How does a small protein take hold of a surface that is part helix and part strand edge? Our target, a bacterial acetyltransferase, poses that problem. Its helix mixes greasy side chains with charged ones, while its strand offers backbone groups for hydrogen bonding, and any polar group that a binder covers needs a replacement for the water it loses.

Here is the target: MQHLLEIDYLEKLKDYYVGDKAIIHKYARIYNMSNQKEYISIGNETVIDGELLVFKYGGQISIGNNCYVGMGTRIWSGEKVQIGNDVLISHNVNIIDTNSHELDYIERAESYHQLVRNDHKQYKGNIVTKEIIIEDNVWISFNVTILKGVRIGQGAIIAANTVITKNVPSFVMMGGNPAYIIKKLD

And here is the starting design, a minibinder of 89 residues: SNRRLPLFAINVRKPGGKTYVALVFEVFPDDQDPDRKLYQVKVYVHDEGDFDSLRLAKVFEFELPADASDGDVYSKSLDFVEEVVALEN

All the structures and binding effects that follow are computed, and none is an experimental finding.

At the start, the binder's first strand pairs with the target's strand, from K21 along to K26 just beyond it. The binder's second and third strands and a loop face the target's helix, around E6 and L10, and the binder's own helix sits by target K21 and I23. Each round makes changes to the best design so far, which we call the parent.

We begin with Y44F. This variant should bind the target about as well as the parent. Y44, on the binder's third strand, hydrogen-bonds to target E6 and leans on L10, whereas the phenylalanine makes no lasting contact. The contacts don't explain why that loss is tolerated. We keep the starting design.

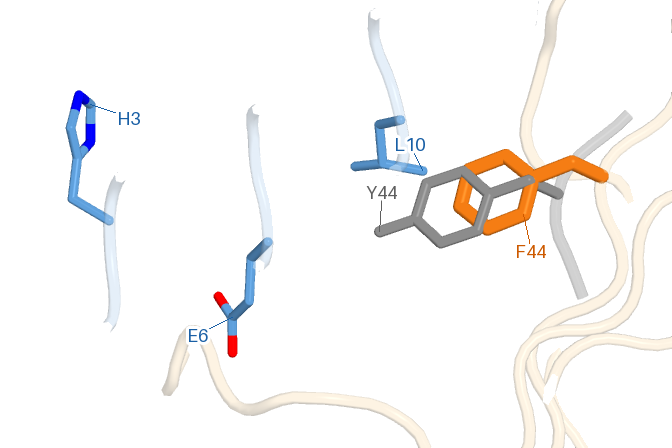
Y44F beside target H3, E6 and L10, with the old side chain in gray, the new one in orange and target residues in blue. Here and below, any dashes link polar atoms that lie close in one sampled model; the discussion ignores those that don't recur across predictions.

Round two is F25S, and its predicted effect on binding is strongly unfavorable. F25, on the second strand, lies against target E6. With serine there, the binder can no longer be placed reliably on the target. A small polar side chain probably cannot replace the ring's broad surface, either at the interface or within the binder's own fold.

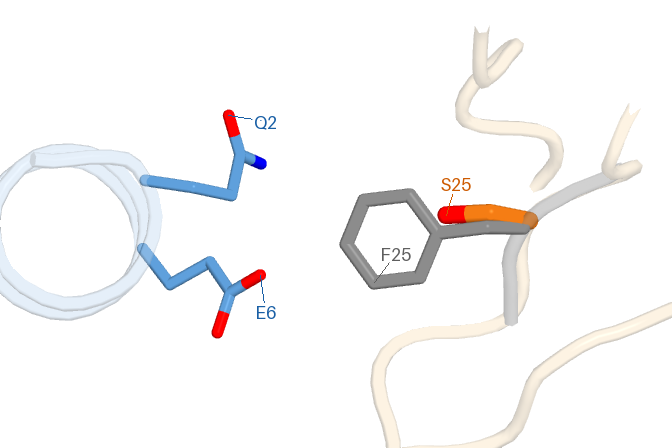
F25S laid onto the parent's pose, with target Q2 and E6.

Bearing P6E/N11L/S53T in round three, the binder is predicted to bind far less strongly. In the parent's first strand, P6 rests on target Y9, and N11 hydrogen-bonds to the backbone of target V18 and G19. Binder S53, in a loop, has no regular partner. The variant's position is uncertain, and we cannot single out a culprit.

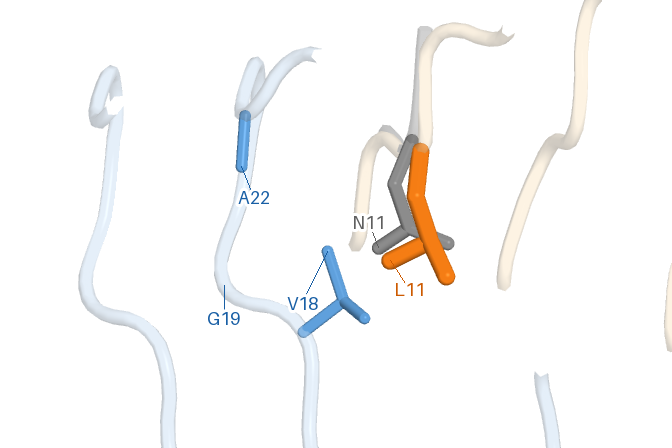
N11L laid onto the parent's pose, with target V18, G19 and A22.

Round four brings N2M/F51I/E82F, a variant that should bind much less tightly than the parent. Binder N2 and E82 only graze the target, but the loop residue F51 spreads across target L10, E11 and K14. Losing that ring is the natural suspect, although with three changes and no dependable model of the complex, it stays a suspicion.

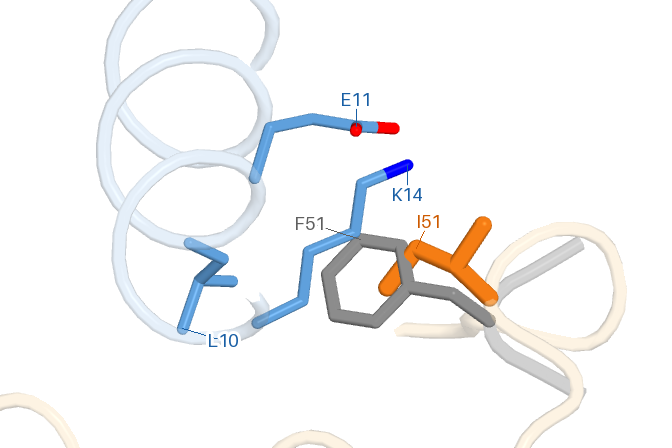
F51I overlaid on the parent's pose, with target L10, E11 and K14.

For N11M/L23I/K42Q, in round five, the computed effect is strongly unfavorable. The changes remove the amide of binder N11, reshape L23 where it nestles against target E6, Y9 and L10, and take away the charge with which binder K42 forms a salt bridge to target E6. No clear binding mode emerges, and this round alone cannot apportion the blame.

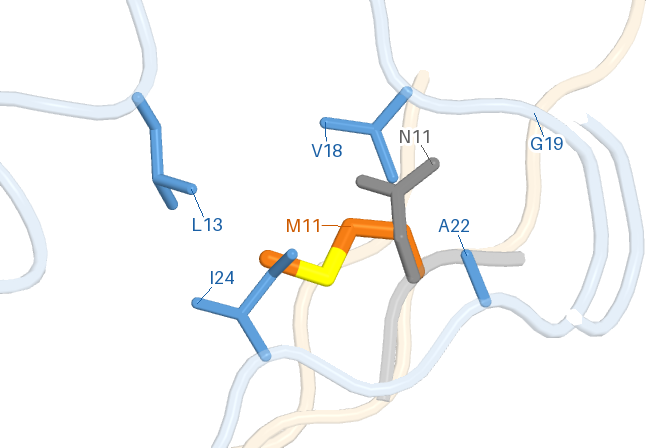
N11M with target L13, V18, G19, A22 and I24.

With R13Q/L23R/L78R in round six, the binder is expected to bind much more weakly. In the parent, R13 lies along the target loop from Y17 to D20, and L78, on the binder's helix, touches target K21. Arginine at binder position 23 would push a charge into a largely nonpolar contact. That may be costly, but it is not tested alone, and the variant's placement is unreliable.

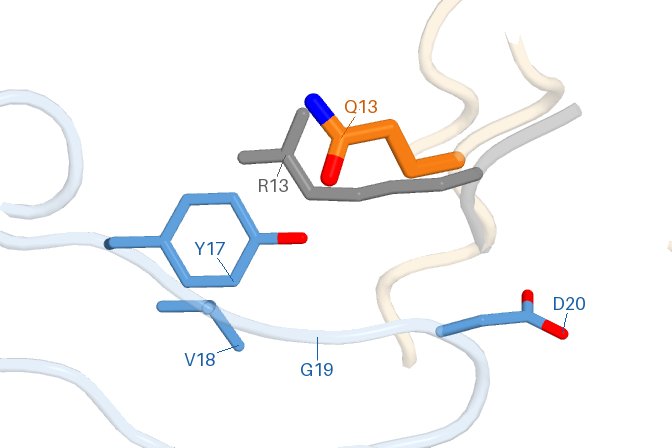
R13Q laid onto the parent's pose, with target Y17, V18, G19 and D20.

Round seven's variant, L7D/F8M/I10D, should bind far less tightly. All three positions are on the first strand, where L7 pairs its backbone with target K26, F8 meets target I23, and I10 brushes the target's strand. Aspartate is a poor strand former, so two of them plausibly unsettle this edge, though we have no trustworthy structure to check.

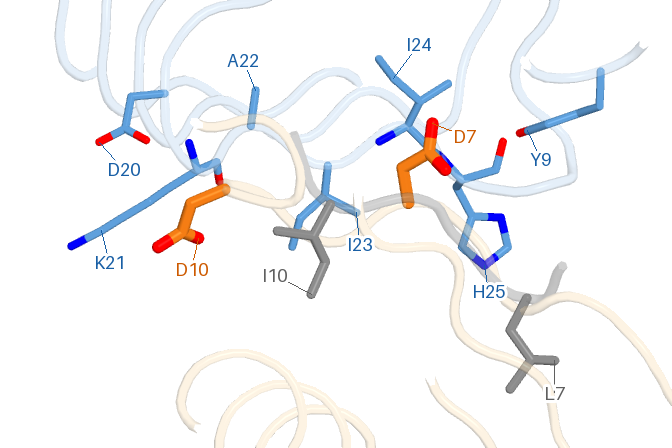
L7D and I10D overlaid on the parent's pose, with target Y9 and D20 through H25.

Round eight takes N11M alone, and the predicted effect is strongly favorable. Methionine gives up the asparagine's hydrogen bonds to the backbone of target V18 and G19, while keeping the contact with V18 and the backbone pairing with K21 and A22. A flexible nonpolar side chain may suit the valine better and cost less to pull out of water. This also points to L23I, K42Q or both as the trouble in round five. The N11M design becomes the parent.

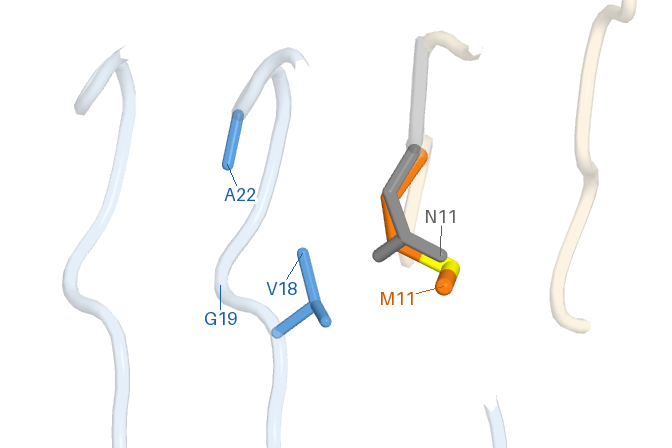
N11M with target V18, G19 and A22.

Bearing K42Q in round nine, the binder is predicted to bind far less strongly than this new parent. The third-strand lysine pairs its charge with target E6, and neutral glutamine loses the contact altogether. The hydrogen bond from binder Y44 to that glutamate goes too, as do the contacts of binder R3 and R4 with target M1 and Q2. The salt bridge seems to hold this end of the interface in place.

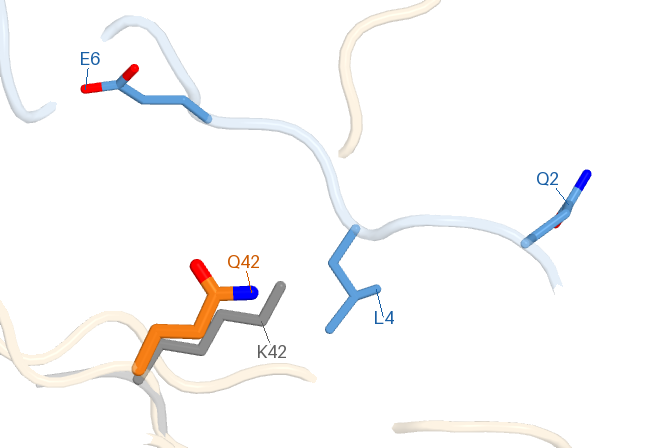
K42Q with target Q2, L4 and E6.

Round ten returns to Y44F, now alongside M11, and the variant should bind less tightly than the parent. The ring still reaches target L10, but without its hydroxyl it cannot hydrogen-bond to target E6. Remember that the same change is neutral in round one, so the worth of this bond apparently depends on the rest of the interface.

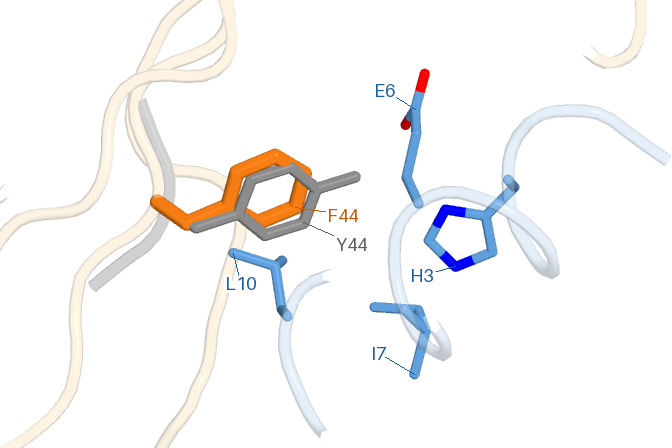
Y44F with target H3, E6, I7 and L10.

In round eleven we have L78W, with an unfavorable predicted effect on binding. From the binder's helix, leucine and tryptophan both lie against target K21. The larger ring finds no new partner and may just be harder to accommodate, but the contacts themselves show no cause.

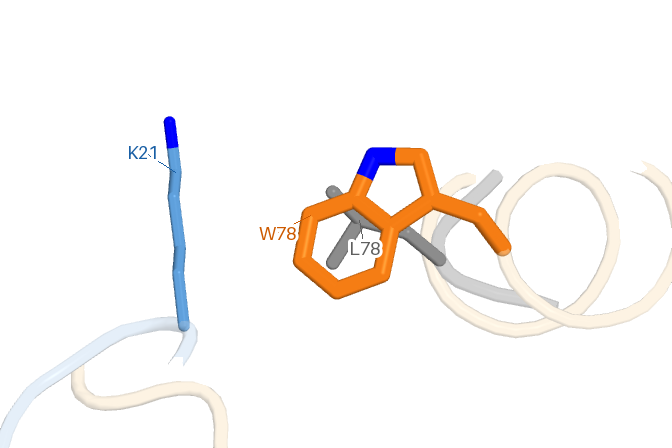
L78W with target K21.

Carrying P6D in round twelve, the binder is expected to bind less strongly. Proline's contact with target Y9 gives way to a salt bridge with target K26. Binder R4 also gains a salt bridge, to target E6, but loses its backbone hydrogen bond to Q2, while binder R3 and R13 let go of target M1 and G19. Ion pairs must compete with water, and these presumably fail to repay what is lost.

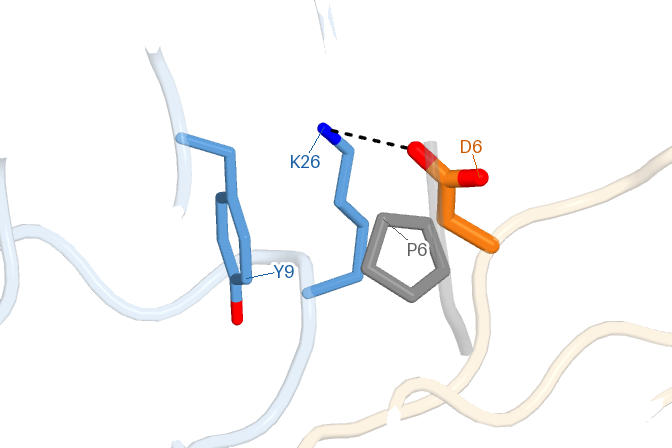
P6D with target Y9 and K26.

The F51V variant of round thirteen should bind less tightly than the parent. Where phenylalanine spans target L10, E11 and K14, valine reaches only K14. The loop seems to need a large side chain to cover this face of the helix, which also fits the isoleucine in round four.

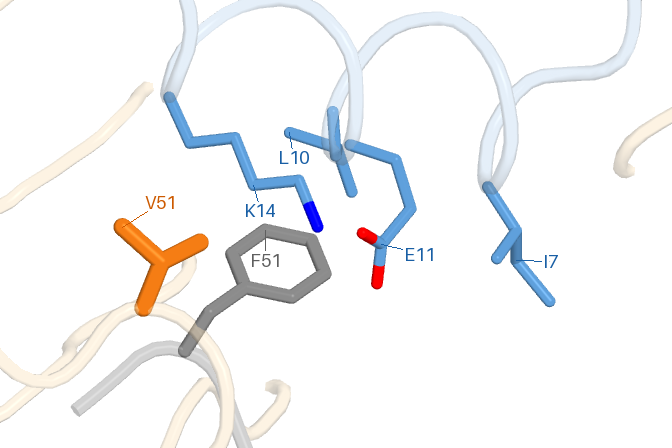
F51V with target I7, L10, E11 and K14.

Round fourteen is L23S, and the computed effect is strongly unfavorable. This second-strand leucine fits among target E6, Y9 and L10, and with serine the binder has no convincing place to sit. Serine probably leaves a gap, and a hydroxyl, where the helix calls for nonpolar bulk.

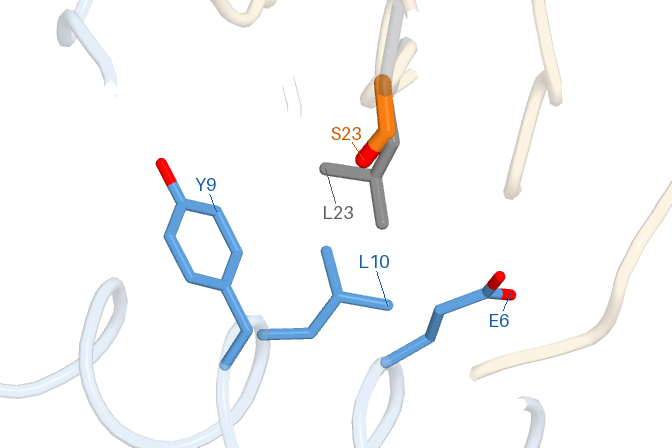
L23S laid onto the parent's pose, with target E6, Y9 and L10.

With L78F in round fifteen, the binder is predicted to bind less strongly. Phenylalanine keeps leucine's contact with target K21 and adds I23, while binder R3 loses touch with target M1. That hardly explains the result, but taken with the tryptophan, it suggests that aromatic bulk fits here less well than leucine.

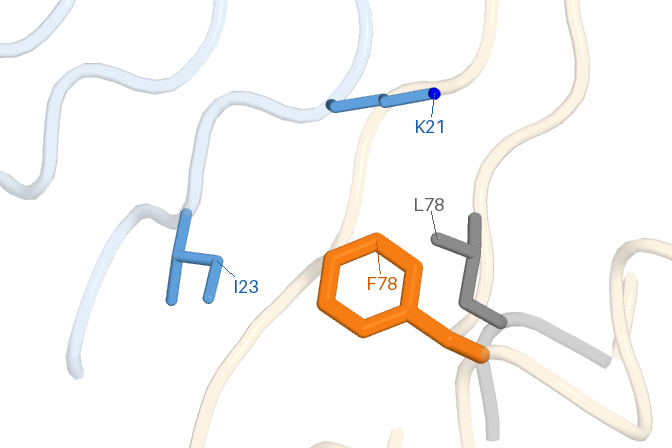
L78F with target K21 and I23.

Round sixteen combines P6E/F28V/K42Q, and this variant should bind much less tightly. The new glutamate meets target K26 instead of Y9, and binder position 28 has no steady partner before or after. Glutamine 42 only skims target E6, so its salt bridge is gone, along with the hydrogen bond from binder Y44. Binder R4 picks up a bridge to that same glutamate, apparently without compensating. Given round nine, K42Q could account for much of the damage.

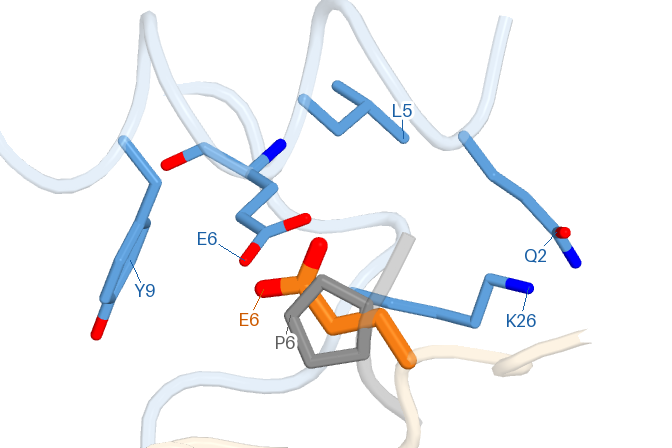
Binder change P6E with target Q2, L5, E6, Y9 and K26.

For L54I/D72E/L78W, in round seventeen, the predicted effect is unfavorable. Loop position 54 still touches target L10, position 78 still touches target K21, and position 72, on the binder's helix, stays out of contact. Elsewhere, binder Y44 gains target I7, and binder Y74 loses target I23. L78W is a liability by itself, so the other two changes cannot be judged.

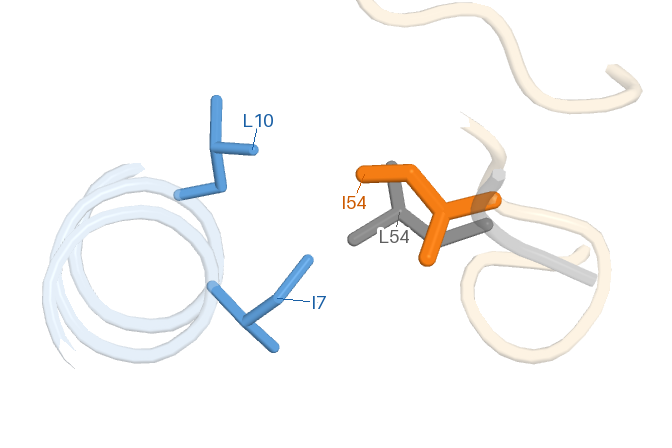
L54I with target I7 and L10.

Bearing P6E/P15F/H46F in round eighteen, the binder is predicted to bind more strongly. Position 6 leaves target Y9, and none of the new side chains, on the first and third strands, makes a lasting contact with the target. Instead the binder shifts, and its strand pairing slips by one residue. Binder F8 replaces L7 opposite the backbone of target K26, binder I10 pairs with target I24, and binder L7 now rests on target Y9. The gain may come from this new register, but we cannot credit any one change. All three are carried forward.

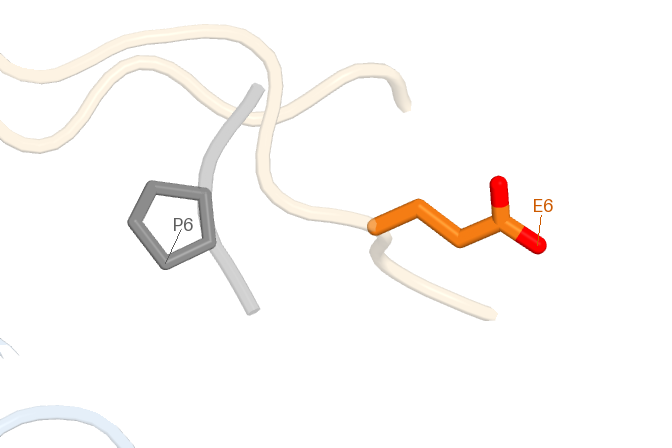
P6E, with the old binder laid onto the new pose and no target residue near enough to draw.

The best design overall is therefore P6E/N11M/P15F/H46F. It is predicted to bind far more tightly than the start, through a confidently modelled interface.

Here is its sequence: SNRRLELFAIMVRKFGGKTYVALVFEVFPDDQDPDRKLYQVKVYVFDEGDFDSLRLAKVFEFELPADASDGDVYSKSLDFVEEVVALEN

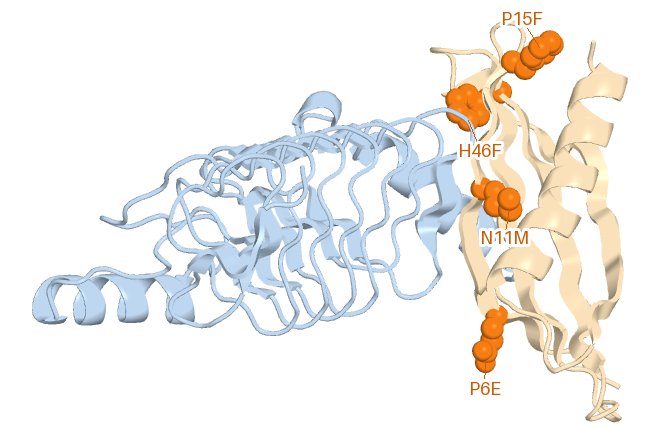
The whole final complex, with the target in pale blue, the binder in pale orange and the side chains changed from the start as orange spheres.

So what does this target want? Along its strand, the predictions favor a binder strand that pairs backbone to backbone, in the final design through F8, I10 and V12. Binder R13 adds a salt bridge to target D20, and binder K14 hydrogen-bonds to the same loop. Methionine is favored over asparagine at binder position 11, a preference found while it faces target V18. After the shift it joins binder Y74 against target I23.

Along the helix, the predictions favor nonpolar cover for target L10, with leucine at binder position 23 and a phenyl ring at 51, accompanied by V21 and L54. For target E6, they favor a positive charge at binder position 42, phenylalanine at 25 and, less consistently, the tyrosine hydroxyl at 44.

They disfavor serine at 23 or 25, a smaller side chain at 51, loss of the charge at 42, aromatic rings at 78 and aspartate at 6, and probably aspartates further along the pairing strand. And they warn against trusting a contact just because it is new, since a variant can gain a salt bridge and still be predicted to bind less well.